The target is a bacterial protein annotated as an addiction module antitoxin, and the sequence used here may be one domain of it.

Target sequence: MYRLEIKKSAKKELDSLPNQIFQKIDKTIFSLKNNPYPYPQSIKLKGEYKRRLRIGDYRVVYTVDEQQKIVTIFRVRHRKNVYRND

The starting design is a minibinder of 65 residues: MATVEYVSVEVANNYILMKYLVRAGDEEYFDLGLAPREYLENNTLAEVIERYKQIFKQEAEEALQ

In silico complex, binder last:
Amino acid sequence: MYRLEIKKSAKKELDSLPNQIFQKIDKTIFSLKNNPYPYPQSIKLKGEYKRRLRIGDYRVVYTVDEQQKIVTIFRVRHRKNVYRND
Amino acid sequence: MATVEYVSVEVANNYILMKYLVRAGDEEYFDLGLAPREYLENNTLAEVIERYKQIFKQEAEEALQ
């Protein structure tokens, strides 16, 4: 079982989602505590230790710390809005 | 055995975010529960907080085995 951490930016993004989409993403985020590497929805981002999880038109960026058993959510974005001003 | 203490709650437009302090064996750590705000349509906030507290307590006790 992994512990969950959520960065402030991800909290703001979660709160700005359409409610129907939030509920779907919430279920998937919670499932990461049991399996942080769902295949094929999650991929490792090149050049970083972050992963990206695909949920419909949305992307969740997170990390997994295997030593401490922590999943940290960094970003929740619509795929069209991954652009600019991170 | 394990103990779990409620620390704080944040209720936002979409979610309820609950923070707990977990003590298990020699370890002490924080964990978060994230839940849909809609749970409050049929439950009090106290009931939601208690439900997640018990989930984390069971998880911590299973990890000690």

The site on the target combines a strand, running from R3 to I6, with a helical surface that includes K11, L14, D15, N19, F22, Q23, D26, F30 and K33. The target's loop residues M1 and L17 also belong to it. None of these binders has been made or assayed, so all structures and outcomes here are computed.

## Variant 1: N14F+E38L

What happens when two polar binder residues, one in a loop and one in the first helix, turn hydrophobic through N14F+E38L?

Prediction: Binding is expected to be much weaker than for the starting design. Binder N14 hydrogen-bonds to target N19 and the backbone of target L14, D15 and L17, and rests against D15 and F22. Binder E38 also bonds to N19. The variant cannot be placed reliably, and the two effects cannot be separated.

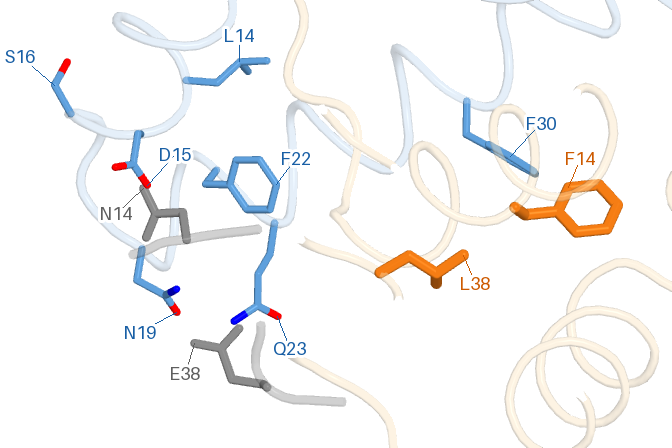
N14F+E38L overlaid on the earlier pose near target D15, N19 and F22, with old side chains gray, new ones orange and target residues blue. Here and below, any dashes link polar atoms that lie close in one sampled model; some don't hold up in repeat predictions, and the text doesn't count them.

## Variant 2: N14H+L17R

How does the binder fare with N14H+L17R, which puts a polar ring in the loop and a positive charge on the second strand?

Prediction: It is far less likely to bind, by the model. Binder L17 lies against target K11, where arginine might be repelled, and histidine may crowd the loop. With no dependable bound structure, both ideas remain guesses.

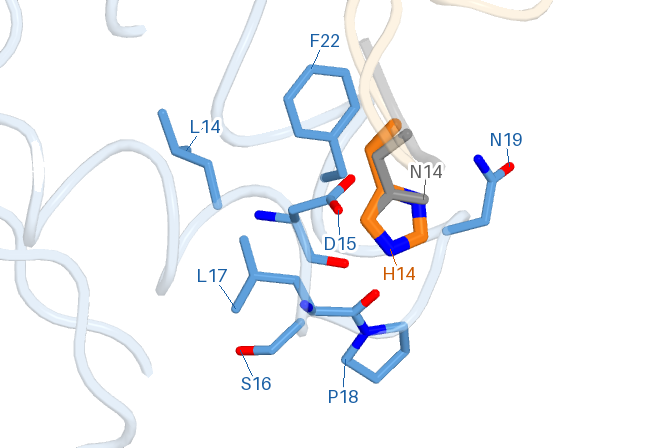
N14H overlaid on the earlier pose, beside target L14, D15, N19 and F22.

## Variant 3: E10N

Does the charge removed by E10N matter on the binder's first strand?

Prediction: Yes, predicted binding is weaker. Binder E10 forms a salt bridge with target K11, whereas the shorter, neutral asparagine makes no lasting contact. Losing that charge pair is the likely cost.

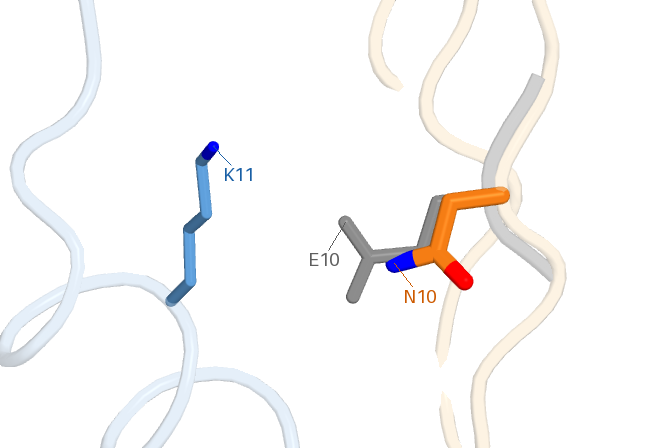
E10N beside target K11.

## Variant 4: E38S

What about trimming a glutamate in the binder's first helix with E38S?

Prediction: Modelled binding is about the same, and the starting design remains the best design so far. The glutamate's hydrogen bond to target N19 gives way to one from serine to target Q23, while binder E59 gains a salt bridge with target K33. These polar contacts may roughly balance.

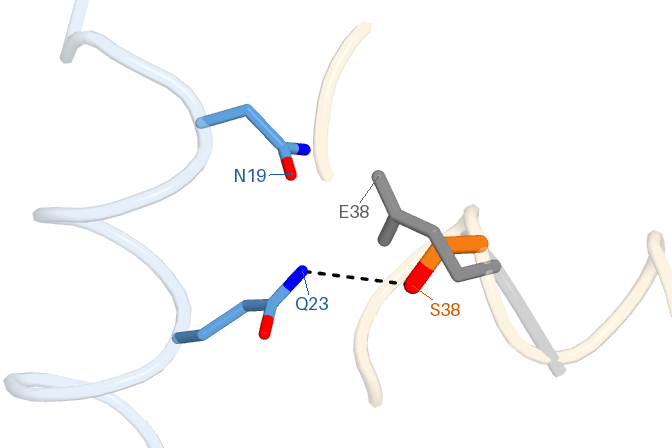
E38S with target N19 and Q23.

## Variant 5: N13K+N14V

Suppose both asparagines in the binder's loop are replaced, by N13K+N14V. What follows?

Prediction: Computed binding is much weaker. Binder N13 holds target D15 through backbone and side-chain hydrogen bonds, beside the network made by N14. Removing both amides may leave the loop unanchored, but the model finds no convincing complex, and neither change is isolated.

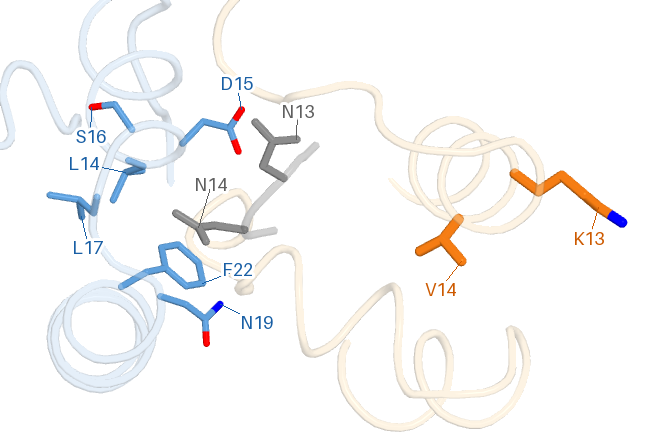
N13K+N14V overlaid on the earlier pose, near target D15, N19 and F22.

## Variant 6: L17E

What does a negative charge do on the binder's second strand, as in L17E?

Prediction: It makes the design less likely to bind, by the model. Glutamate could in principle pair with target K11, but no reliable arrangement emerges. A lysine has a long hydrocarbon stem below its charge, and that is probably what the original leucine uses.

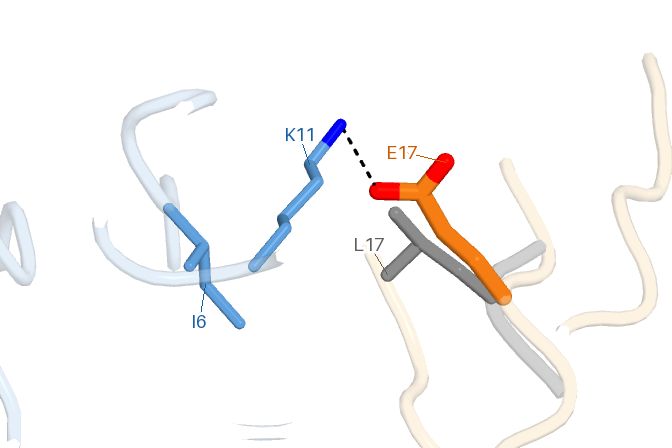
L17E near target I6 and K11.

## Variant 7: N14Y

How does the binder's loop respond to N14Y alone?

Prediction: Predicted binding is far weaker. Asparagine reaches right to the target backbone at L14, D15 and L17, while the tyrosine variant has no trustworthy placement. A bulky ring probably cannot fit there, which agrees with the variants containing phenylalanine and histidine.

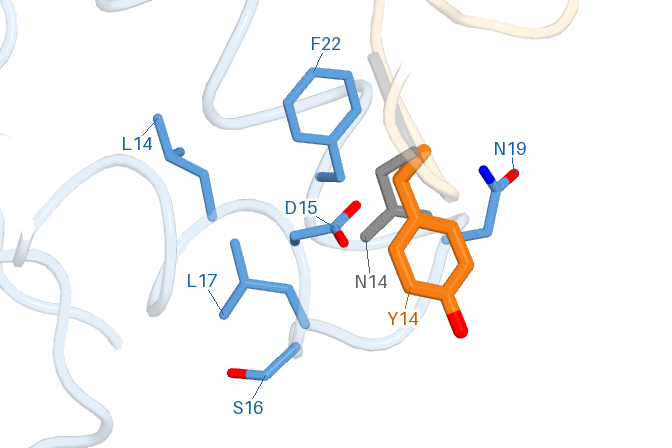
N14Y overlaid on the earlier pose, among target L14, D15, L17 and F22.

## Variant 8: L17Q

What if the binder's second strand takes a neutral amide, through L17Q?

Prediction: By the model, this design is much less likely to bind. Glutamine replaces the nonpolar surface that meets target K11, and the binder's position becomes uncertain. Polarity seems unwelcome even without charge, though the contacts do not explain why glutamine fares worse than glutamate.

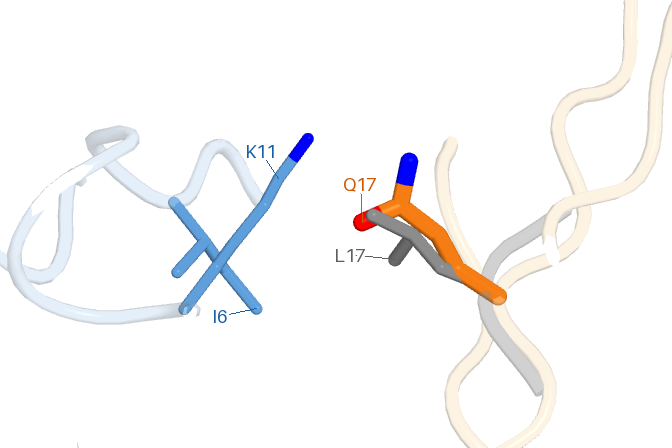
L17Q with target I6 and K11.

## Variant 9: Y15D

Y15D exchanges a ring on the same binder strand for a small acid. Which way does that go?

Prediction: Modelled binding becomes much weaker, with no well-defined complex. Binder Y15 spreads across target K11, L14, D15 and F22. Aspartate probably covers too little of that patch, and may also repel the target's D15.

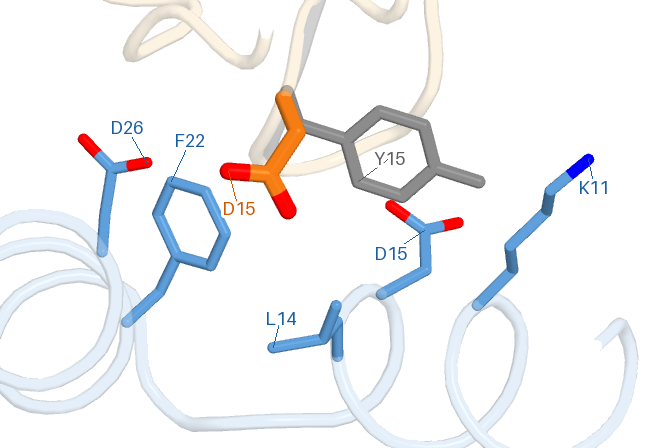
Binder Y15D overlaid on the earlier pose, near target K11, L14, D15 and F22.

## Variant 10: D31Q+L34K

On the binder's third strand, what comes of D31Q+L34K?

Prediction: The pair is far less likely to bind, by the model. Binder D31 touches target R3, hydrogen-bonds to the L4 backbone and forms a salt bridge with K33. Binder L34 nestles among target I6, F22 and D26. Losing the salt bridge or burying a lysine could each be costly, but the variant's placement is too uncertain to say more.

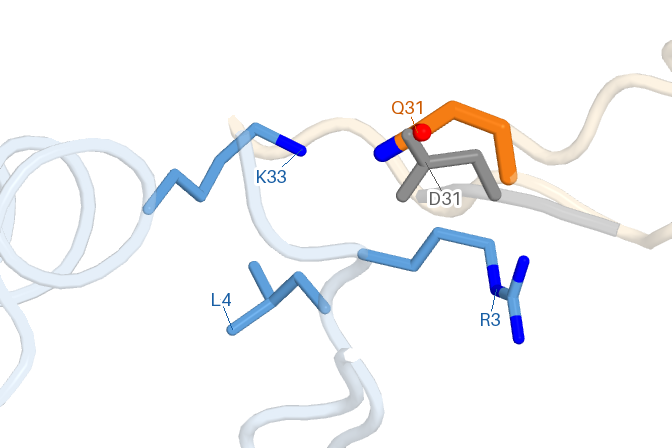
D31Q overlaid on the earlier pose, beside target R3, L4 and K33.

## Variant 11: N14A

What happens when N14A cuts the binder's loop side chain down to a methyl group?

Prediction: Computed binding is weaker, though the drop is smaller than with tyrosine. Alanine keeps the backbone hydrogen bond and packing with target D15, but loses the side-chain hydrogen bonds and the contact with target F22. It appears to fit while contributing less.

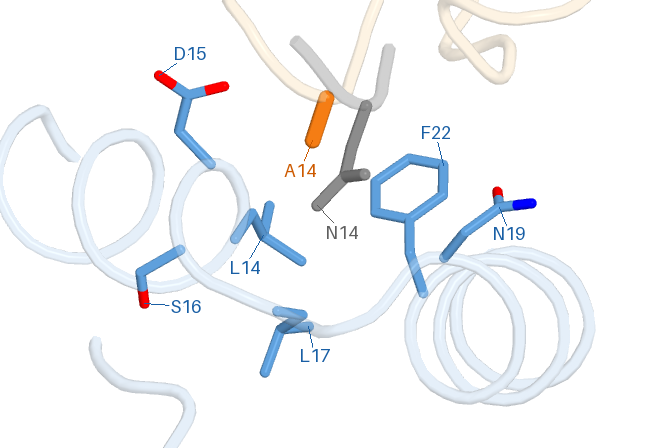
N14A near target D15, N19 and F22.

## Variant 12: L17F

With L17F, the binder's side chain stays hydrophobic and grows. How does that compare?

Prediction: Binding is predicted to be far weaker. Leucine sits against target K11, but with phenylalanine the model cannot settle on a bound arrangement. Hydrophobicity alone seems insufficient, so size and shape probably matter too.

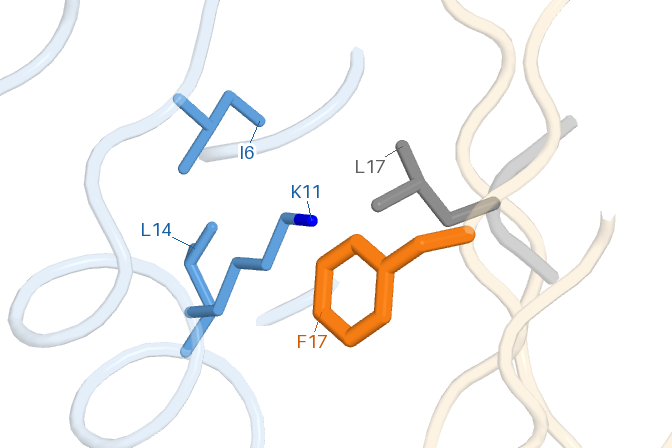
L17F beside target I6, K11 and L14.

## Variant 13: N13T+Y15N

What should we expect from N13T+Y15N, where the binder's loop enters its second strand?

Prediction: Expect much weaker binding. Binder N13 bonds to target D15, and binder Y15 covers the patch from target K11 to F22, but their replacements cannot be positioned reliably. Given Y15D, losing the ring is a plausible cause, although threonine may contribute.

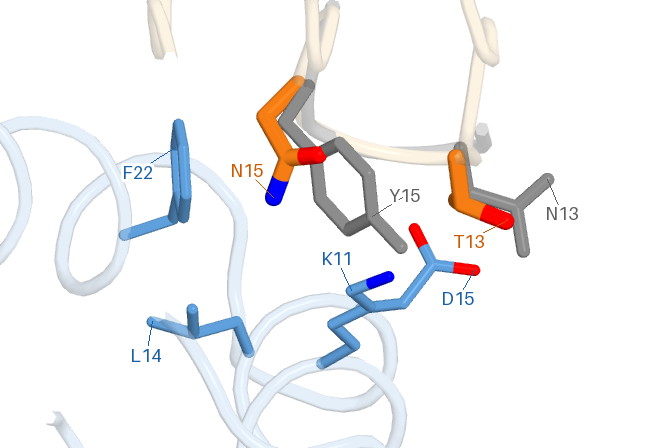
N13T+Y15N overlaid on the earlier pose, with target K11, L14, D15 and F22.

## Variant 14: E59Q

In the binder's second helix, what does E59Q do by removing a charge while keeping the length?

Prediction: Predicted binding is stronger, and this variant replaces the start as the best design so far. Both glutamate and glutamine lie against target M1, so the contacts do not explain the gain. A neutral amide may simply be easier to shield from water.

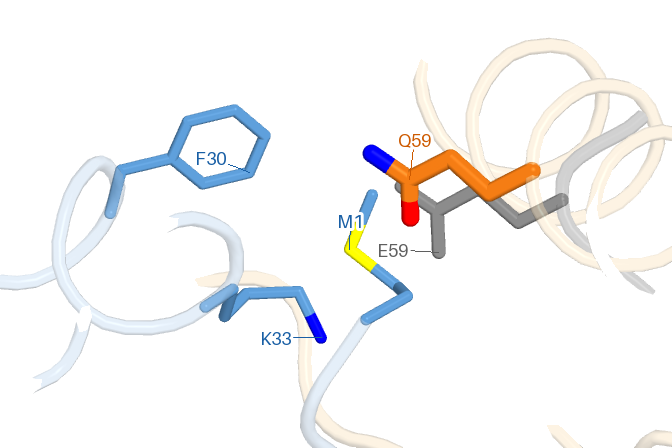
E59Q near target M1, F30 and K33.

## Variant 15: N14V+A35G

With E59Q in place, how does the binder respond to N14V+A35G, in its loop and third strand?

Prediction: It is more likely to bind, by the model, and both changes carry forward. Valine gives up asparagine's side-chain hydrogen bonds but keeps the backbone bond to target D15 and the packing against D15 and F22. Glycine, like alanine before it, only grazes target F22 and D26. Binder E38 gains packing against target N19.

Valine may be large enough to reach F22, unlike alanine, without a ring's bulk. Still, neither change can take sole credit. The contrast with N13K+N14V suggests that the lysine is harmful, or that valine depends on the changes accompanying it here.

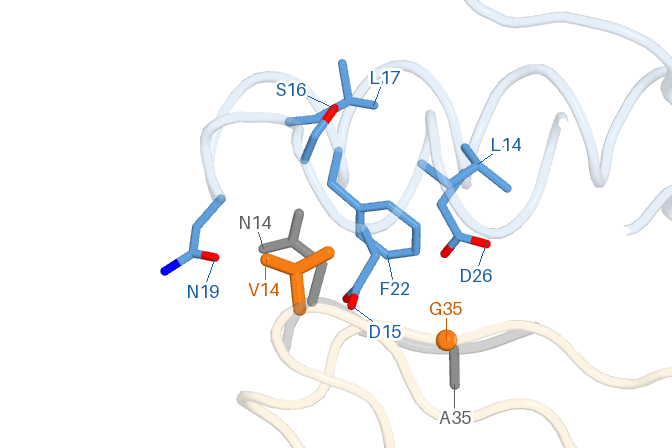
N14V+A35G with target D15, N19, F22 and D26.

## Variant 16: F56I

What follows when F56I swaps a ring for a branched side chain in the binder's second helix?

Prediction: Computed binding is stronger, making this the best design so far. Phenylalanine only brushes target K33, and isoleucine has no persistent target contact. Nearby, however, binder I55 now meets target F30 and binder Q59 hydrogen-bonds to K33, while binder P36 loses a contact with target Q23. The benefit may be indirect, through a shift in how the helix sits.

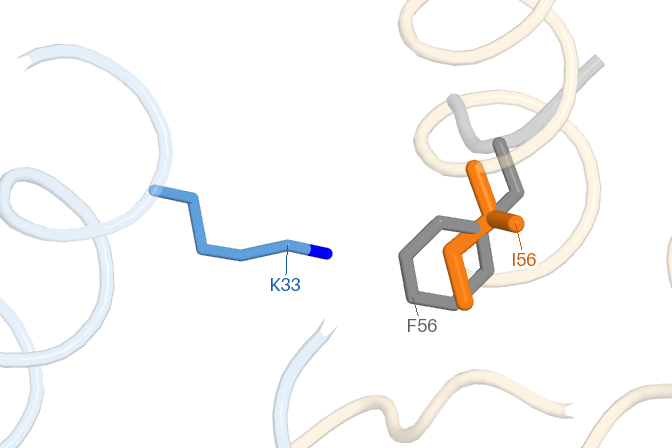
F56I beside target K33.

## Variant 17: L17N

On this updated binder, what is the effect of L17N, which brings in an amide of roughly leucine's size?

Prediction: Modelled binding is weaker, so leucine stays. Asparagine hardly reaches target K11, against which leucine packs. Like the other replacements here, it suggests a need for both leucine's shape and its nonpolar surface.

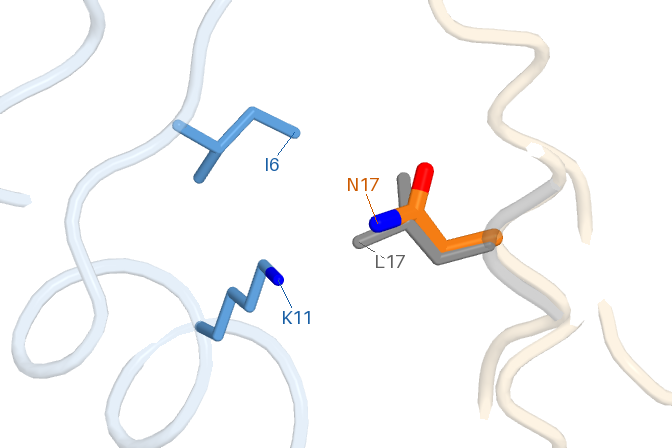
L17N near target I6 and K11.

## Variant 18: L32Y

How does an aromatic ring fare on the binder's third strand, with L32Y?

Prediction: The variant is less likely to bind, by the model, than the best design so far. There, binder L32 lies along target L4, E5 and I6, whereas tyrosine only skims L4, E5 and K33. The ring probably fits less closely against the target's strand.

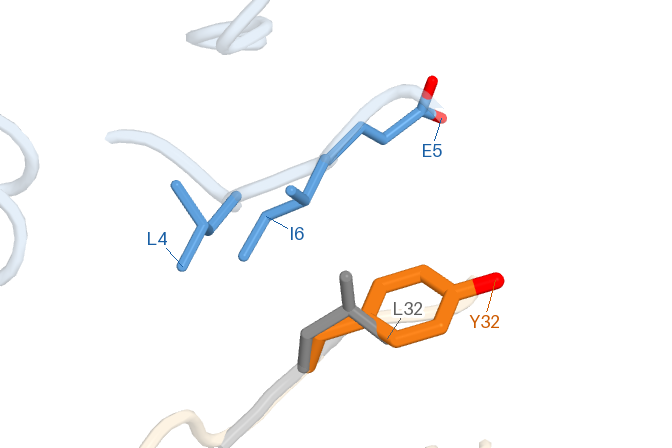
L32Y with target L4, E5 and I6.

## What this target wants

The best design overall carries N14V+A35G+F56I+E59Q. Its predicted binding is far stronger than that of the start, and its interface is modelled with confidence.

Final sequence: MATVEYVSVEVANVYILMKYLVRAGDEEYFDLGLGPREYLENNTLAEVIERYKQIIKQQAEEALQ

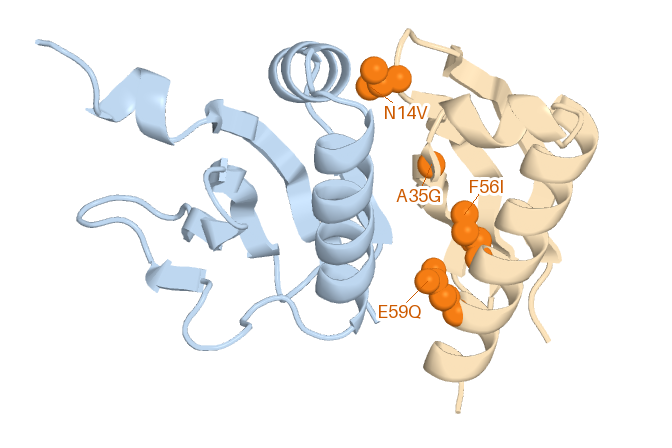
The final complex, with the target pale blue, the binder pale orange and side chains that differ from the start as orange spheres.

The predictions favor meeting target K11 in two ways, with an acid at binder position 10 for its charge and leucine at 17, probably for its stem. They favor tyrosine at binder position 15 across target K11, L14, D15 and F22. In the binder's loop, N13 hydrogen-bonds to target D15, and position 14 suits a compact side chain that reaches target F22: asparagine, or valine alongside A35G.

On the binder's third strand, the favored design keeps D31 for the target's L4 backbone and K33, and leucines at 32 and 34 for close packing, although 31 and 34 are only varied together. Its second helix does better with neutral glutamine at 59 and isoleucine at 56, while position 38 in its first helix accepts glutamate or serine.

The predictions argue against rings at binder positions 14, 17 and 32, polar or charged residues at 17, small polar residues at 15, alanine at 14, and loss of the charge at 10.